The target was a response regulator from Pedobacter: MKKNIYVVEDNDDIRELVHYLLESEGYEVEAFANVSDFEQKFELIKPDALVLDIMLPDGNGMDLCNKIKANASTENMPILLMSANTNALYINKKSTANDFISKPFDIDEFVQKVAKILA

The starting binder was a nanobody, numbered sequentially along its chain: QVQLVESGGGLVQTGGSLRLSCAASGRTSSIWTMGWFRQAPGKEREFVSSIFVSAGATFYANSVKGRFTISRDNAKNTVYLQMNSLKAEDTAVYYCAATEPPPRSLSDPADFAYWGQGTQVTVSS

Folding the sequences together gives this model.
């Protein structure tokens, strides 16, 4: 069975690109533009990994990541955070995420990081 | 209809640098990626680098990674290729190319819908 990845990213262009890249790697992908829509689906069906943007219109992806990791039923959920370049070092030090990537990103780096957290 | 025009090619010594430009005109809102291929005499056209024009993500062939940098100026519909630490094997005609979404491949020339005429880059010792 294909691995299933949820993506939460409010920028339409980045969300479309991330969706395309992950599908090209053979993953099943569901992409959300906001936290509310993500959480509705996440409560029902858990993916194999999450790709979360930190800056979302209705929440902070780092807080969401920390909440997910704090819950015993989802503490092992692989999570890659996407961040604006200026915040990468702070996020790396303060987050419970499995890995981080700065936007705009190198495509090979993005794909490698997703594969690594799923391994 | 998209037209692509390259500039900036020329003759440079090994270890030197050049900056290529590719200006797009026409229906540029349909472009998803812009990038560069190159063709040396007697060889097949090979992928060099591309950029997703709206998202800004970049992709490089292994042979140029760390030496070449692709960038964009969306206000001018122009993509640049900064080529540093040039080697004799970088000698080729460099072609600008563009895709409409979604391509089947990011590096196969058959998936690129639009092409420029090419600009010669010659690296001499």
């Amino acid at each position: 069975m294909k691995k299933n990845i949820y993506v939460v990213e409010d920028n339409d262009d980045i969300r479309e690109l991330v969706h395309y890249l992950l599908e090209s790697e053979g993953y099943e992908v569901e992409a959300f533009a906001n936290v509310s829509d993500f959480e509705q689906k996440f409560e029902l069906i858990k993916p194999d990994a999450l790709v979360l943007d930190i800056m979302l219109p209705d929440g902070n992806g780092m807080d969401l990541c920390n909440k997910i990791k704090a819950n015993a039923s989802t503490e092992n959920m692989p999570i890659l955070l996407m961040s604006a370049n200026t915040n990468a070092l702070y996020i790396n030090k303060k987050s419970t995420a499995n890995d981080f990537i700065s936007k705009p990103f190198d495509i090979d780096e993005f794909v490698q990081k997703v594969a690594k957290i799923l391994a | 209809q998209v037209q692509l025009v390259e500039s900036g090619g020329g003759l440079v010594q090994t270890g030197g640098s050049l900056r290529l430009s590719c200006a797009a005109s026409g229906r540029t809102s349909s472009i998803w990626t812009m990038g560069w291929f190159r063709q040396a005499p007697g060889k097949e056209r090979e992928f060099v680098s591309s950029i997703f024009v709206s998202a800004g993500a970049t992709f490089y062939a292994n042979s140029v990674k760390g030496r070449f940098t692709i960038s964009r100026d969306n206000a001018k519909n122009t993509v640049y290729l900064q080529m540093n630490s040039l080697k004799a094997e970088d000698t080729a005609v460099y072609y600008c190319a563009a895709t409409e979404p979604p391509p089947r491949s990011l590096s196969d020339p058959a998936d690129f819908a639009y092409w420029g005429q090419g600009t010669q880059v010659t690296v001499s010792s």

All structures and outcomes described here were predicted by computation, and none was measured in an experiment.

In round 1, F52Y and A55S came out far behind the starting design in the prediction. Both positions lay in the binder's CDR2 loop, where Phe52 had packed against target Leu17 and Ile107, and Ala55 against target Ile14 and Leu17. Each change brought a hydroxyl group to a hydrocarbon surface, where burying it could be costly. The variant could not be placed reliably on the target, however, so this explanation remained an inference.

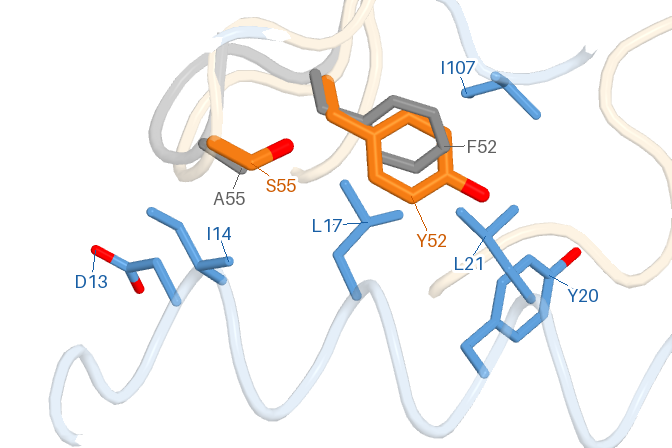
F52Y and A55S are laid onto the earlier design's pose near target Ile14, Leu17 and Ile107, with old side chains gray, new ones orange and target residues blue. These views use one predicted model apiece and draw its polar contacts as dashes; some don't hold up in repeat predictions, and the text doesn't count them.

Round 2 paired I31L with F52Y and also fell far behind, leaving the binding mode uncertain. Binder Ile31, in CDR1, had made no consistent contact with the target. Suspicion therefore fell on the tyrosine common to both rounds, although it had not been tried alone.

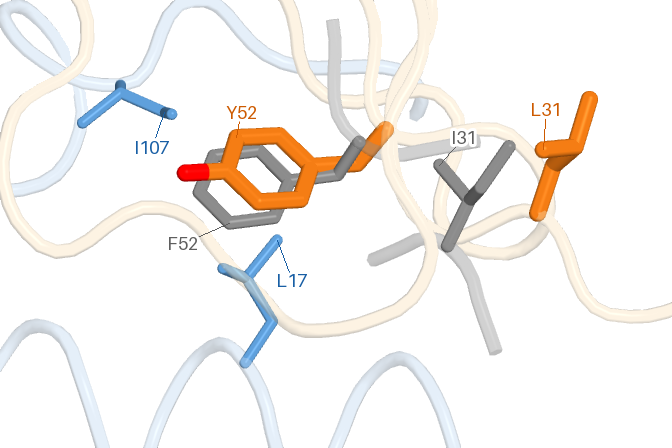
F52Y and I31L are shown with target Leu17 and Ile107.

G56A and R104Y, in round 3, put the design far behind in the prediction. Binder Gly56 in CDR2 had only brushed target Pro104, and binder Arg104 in CDR3 had only grazed target Tyr20. No dependable complex emerged, and such faint contacts did not explain why. One possibility was that CDR2 needed a backbone shape that glycine adopts more easily than other residues.

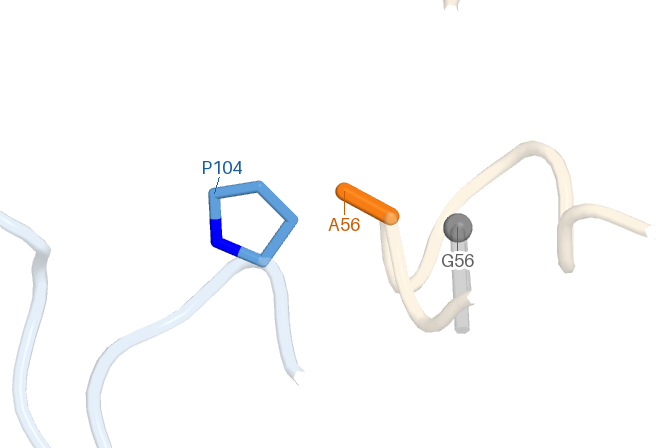
G56A is shown beside target Pro104.

Round 4 introduced T58S and S105T, which came out behind. Binder Ser58 kept the backbone hydrogen bonds joining CDR2 to target Phe105 and Ile107, while binder Thr105, like the serine before it, hardly reached target Tyr20. In CDR1, Trp32 lost its packing on target Leu17. With the contacts at the changed positions intact, the cause of the setback was unclear.

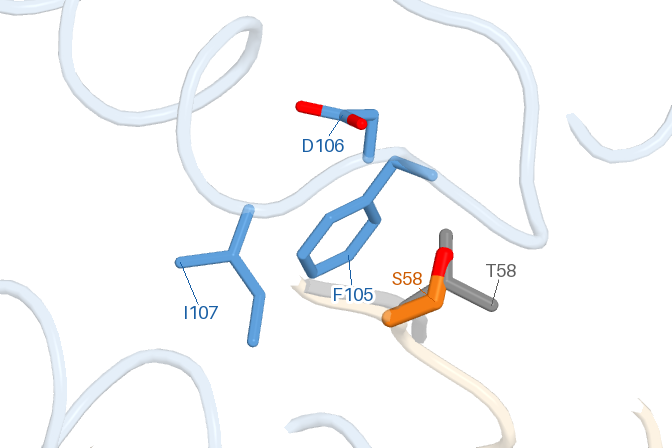
T58S is shown with target Phe105, Asp106 and Ile107.

With F52S and S105N, round 5 landed far behind and gave no trustworthy arrangement of the two proteins. Binder Ser105 had been marginal to the interface, whereas Phe52 had spanned target Leu17 and Ile107. Exchanging that large ring for a small polar group seemed the likelier cause. The starting design remained the running best.

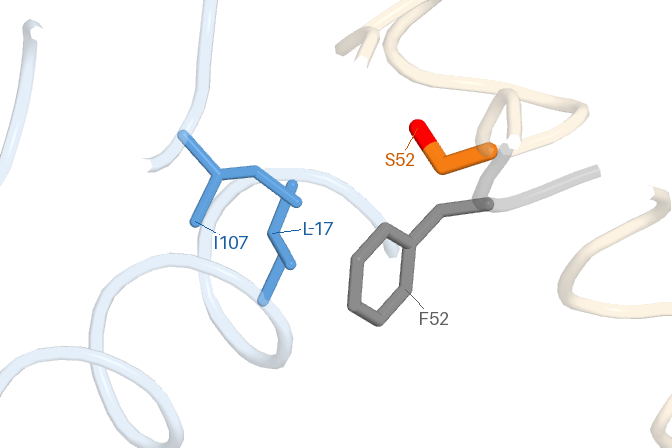
F52S is shown with target Leu17 and Ile107.

In round 6, A55V and T58V came out ahead in the prediction. Binder Val55 kept alanine's contacts with target Ile14 and Leu17 and extended to Asp13. Binder Val58 preserved the backbone hydrogen bonds and added packing against target Asp106. Valine is larger than alanine and carries a methyl where threonine has a hydroxyl, so the pair may have fitted CDR2 more snugly to the target. Neither could be credited alone, and both were carried into the new running best.

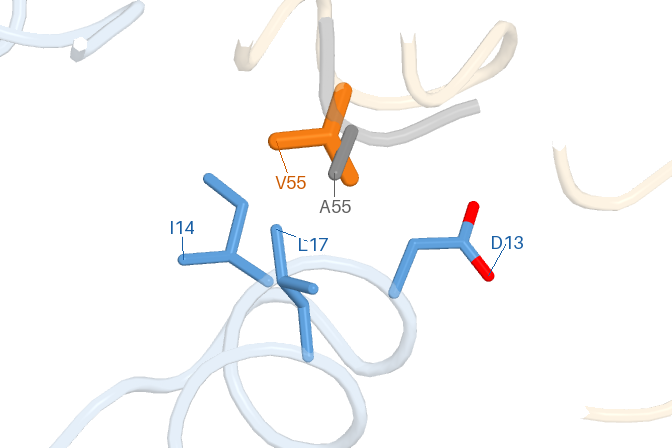
A55V is shown with target Asp13, Ile14 and Leu17.

Round 7 tried G56A with A57F and finished far behind the running best. Binder Ala57 had rested on target Phe105, and the phenylalanine also reached target Ile14, Leu17, Lys103 and Pro104. Position 56 still only skimmed the target. Meanwhile, binder Trp32, Ser54 and Val58 lost their packing on target Leu17, Asp13 and Asp106, respectively. The bulky ring may have gained its contacts by displacing its neighbors, though the loss of glycine could also have mattered.

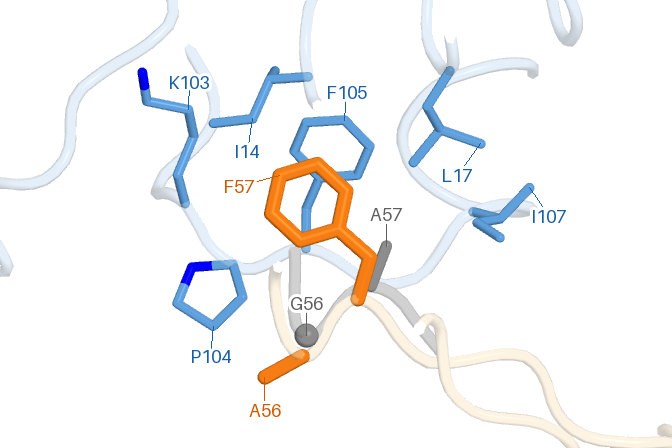
A57F and G56A are shown with target Ile14, Leu17, Lys103, Pro104 and Phe105.

The prediction placed S54P and R104L, the changes of round 8, far behind. Binder Pro54 still lay against target Asp13, and binder Leu104 packed on target Leu17 and Tyr20, where arginine had made little contact. Yet binder Trp32 left those same residues for target Glu16, and Phe52 traded target Ile107 for Asp13. The new packing apparently came at the expense of the binder's established aromatic contacts.

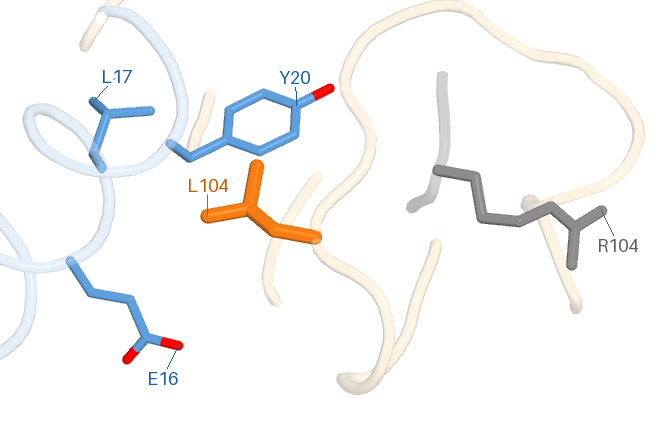
R104L is shown with target Glu16, Leu17 and Tyr20, with the old binder laid onto the new pose.

Round 9 combined F52L and V58H, which trailed by a wide margin. Binder His58 kept the backbone pairing and added both packing and a hydrogen bond to target Phe105. The smaller Leu52 held target Leu17 but no longer reached Ile107. Binder Trp32 also came away from target Leu17 and Tyr20, and Ser54 from target Asp13. These losses plausibly outweighed the gains.

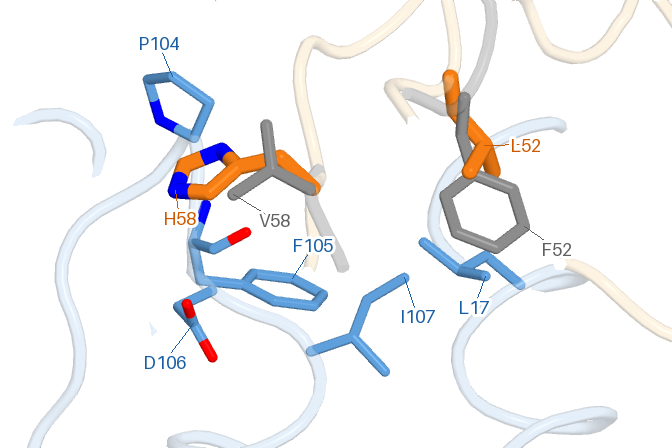
V58H and F52L are shown with target Leu17, Phe105, Asp106 and Ile107.

In round 10, G56E and V58Q came out far behind, with no reliable model of the complex. Binder Gly56 had sat near target Pro104, and Val58 against target Asp106. Longer polar side chains may have crowded this close approach, and glutamate may also have been repelled by the acidic residues around the site.

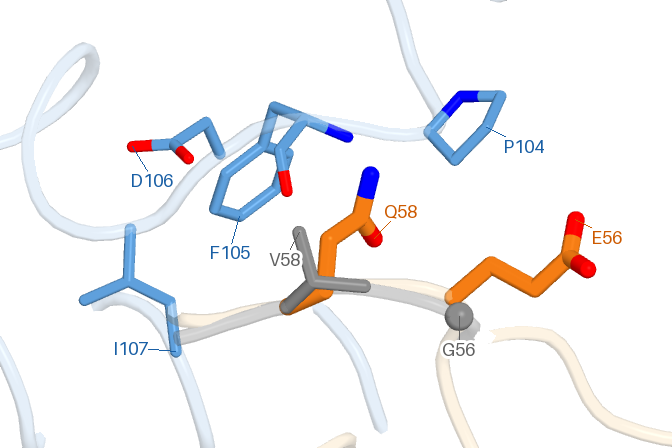
V58Q and G56E are shown with target Pro104, Phe105, Asp106 and Ile107.

F52S and G56R left round 11 far behind as well, again without a settled binding mode. Serine removed the ring that had covered target Leu17 and Ile107, while arginine put a long, charged chain where glycine had none. Both charges had now fared poorly at binder position 56, but each had a companion change that could have been responsible.

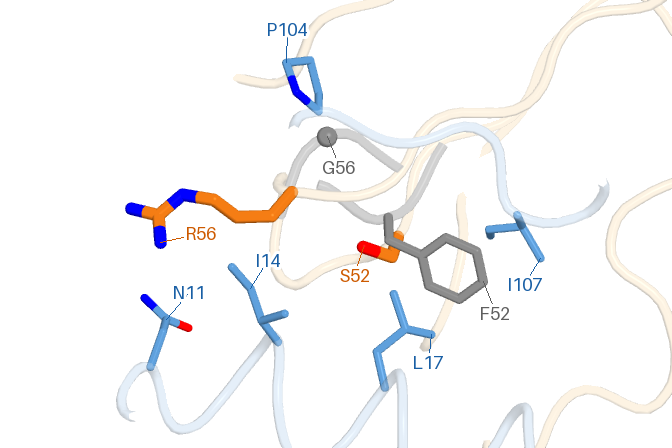
G56R and F52S are shown with target Asn11, Ile14, Leu17, Pro104 and Ile107.

Round 12 made the CDR3 changes P102A and S105Y and fell far behind in the prediction. Binder Ala102 lost the packing that proline had made on target Tyr20, while Tyr105 gained a backbone hydrogen bond to that residue. Proline restricts the backbone, so its removal may have loosened the loop, although the large tyrosine could equally have been at fault.

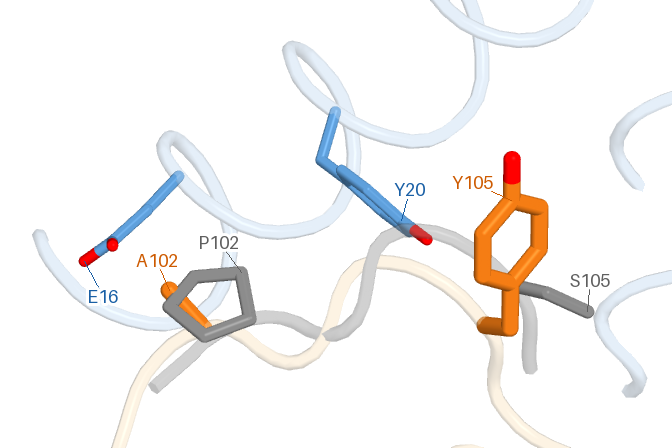
S105Y and P102A are shown with target Glu16 and Tyr20.

For V58T and P103D, in round 13, the result was far behind the running best. Returning to threonine gave up the packing on target Asp106, and binder Asp103 lost proline's backbone hydrogen bond to target Tyr20. Binder Trp32 and Pro102 also parted from that tyrosine. Binder Arg104 engaged it instead, which apparently did not compensate.

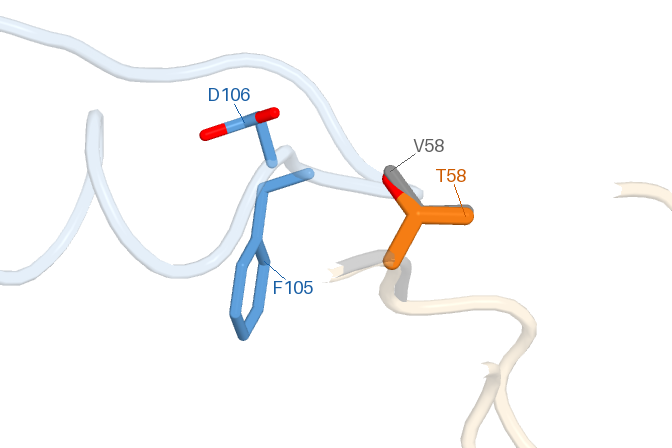
V58T is shown with target Phe105 and Asp106.

Round 14 brought S54G and F59L, and the pair came out far behind. Without a side chain, binder Gly54 lost touch with target Asp13. Binder Phe59 had lain across target Ile107 and Asp108, but leucine reached only Ile107. Both changes trimmed the surface that CDR2 presented, a plausible reason for the decline.

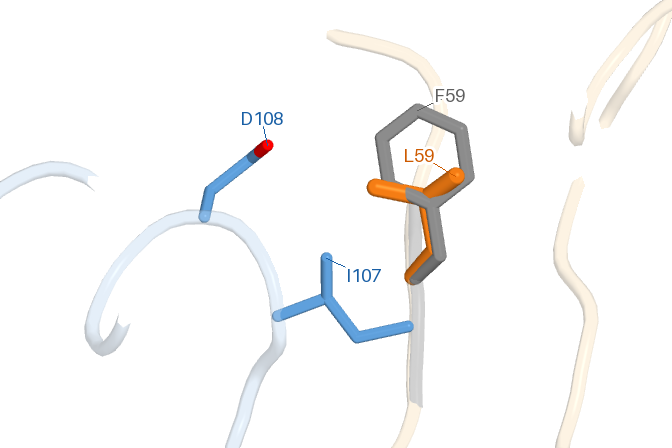
F59L is shown with target Ile107 and Asp108.

V55T and P103A moved the design ahead in round 15. Binder Thr55, similar in shape to valine, kept the packing on target Asp13, Ile14 and Leu17. Its hydroxyl may have suited this border between charged and nonpolar surface. However, binder Ala103 lost the hydrogen bond to target Tyr20, Pro102 slipped off the same residue, and Trp32 lost target Leu17. The contacts thus did not explain the gain. Both changes entered the running best.

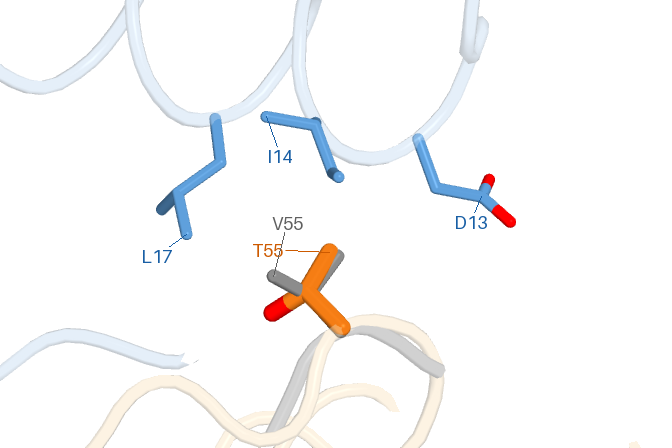
V55T is shown with target Asp13, Ile14 and Leu17.

In round 16, F52M and L106W ended far behind in the prediction. Binder Met52 retained contact with target Leu17 and Ile107. In CDR3, Leu106 had packed on target Tyr20, and tryptophan spread further onto Leu17, Leu21 and Ile107. Binder Arg104 gained a salt bridge to target Glu16, but Trp32 lost target Tyr20. The large indole may have disturbed the fit around that tyrosine, or flexible methionine may have been a poor substitute for a rigid ring.

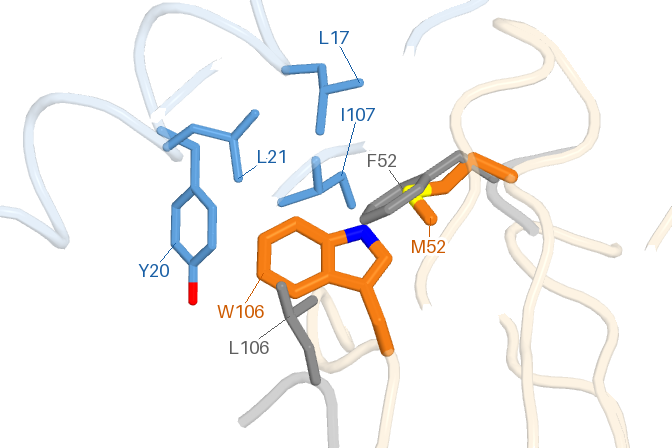
L106W and F52M are shown with target Leu17, Tyr20, Leu21 and Ile107.

Round 17 joined P102R with A103P and came out ahead. Binder Pro102 had no stable contact in the running best, whereas arginine packed against target Glu16 and formed a salt bridge with it. Restoring binder Pro103 recovered the backbone hydrogen bond to target Tyr20, and Trp32 regained target Leu17. The complementary charge and the restored proline could each have helped, and both were kept in the running best.

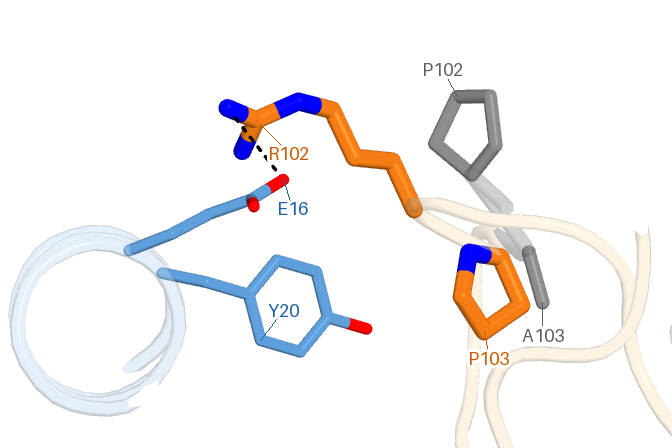
P102R and A103P are shown with target Glu16 and Tyr20.

With G56T and P103R, round 18 dropped far behind. Binder Thr56 scarcely met target Pro104, and Arg103 lost the bond to target Tyr20 without finding another steady partner. Gains elsewhere, including a hydrogen bond from binder Ser54 to target Asp13, were not enough. Replacing a glycine and a proline together may have altered the preferred shapes of both loops.

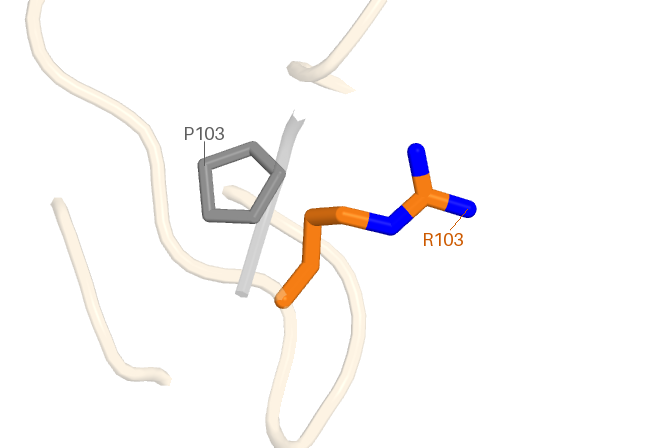
P103R is shown with the old binder laid onto the new pose and no target residue close enough to draw.

The best design overall was that of round 17. It differed from the start by A55T, T58V and P102R, came out far ahead of it in the prediction, and had a confidently modelled interface.

Its sequence was: QVQLVESGGGLVQTGGSLRLSCAASGRTSSIWTMGWFRQAPGKEREFVSSIFVSTGAVFYANSVKGRFTISRDNAKNTVYLQMNSLKAEDTAVYYCAATEPRPRSLSDPADFAYWGQGTQVTVSS

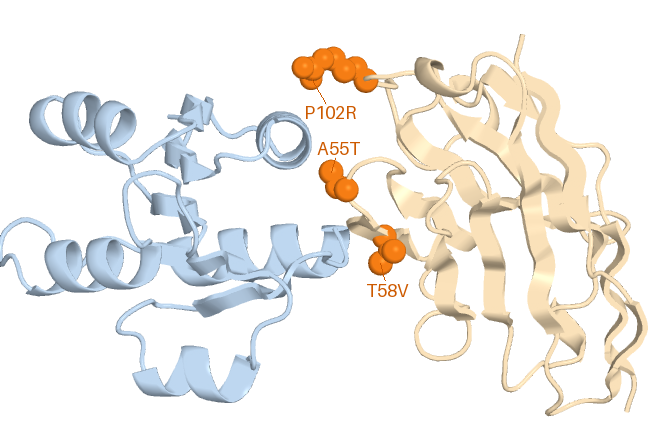
The whole final complex is shown with the target pale blue, the binder pale orange and the side chains that differ from the start as orange spheres.

Against this target, the predictions favored aromatic side chains over the hydrophobic patch: binder Trp32 on target Leu17 and Tyr20, Phe52 on target Leu17 and Ile107, and Phe59 on target Ile107 and neighboring Asp108. Elsewhere in CDR2 they favored compact residues, namely Ser54, Thr55, Gly56 and Ala57, with Val58 pairing its backbone with target Phe105 and Ile107. Target Tyr20 was further held by the backbone of binder Pro103 and the side chain of Leu106. Positive charges suited the acidic surroundings, with binder Arg102 meeting target Glu16 and framework Lys65 meeting target Asp108.

The predictions disfavored every variant that replaced binder Phe52 or Gly56, and every one that drew Trp32 away from target Tyr20, although changes always came in pairs and individual blame remained uncertain. Designs with large rings at binder positions 57, 58 or 106 gained contacts and still fell far behind. What the predictions rewarded was modest branched side chains at positions 55 and 58 and a well-placed positive charge, added around the existing aromatic residues.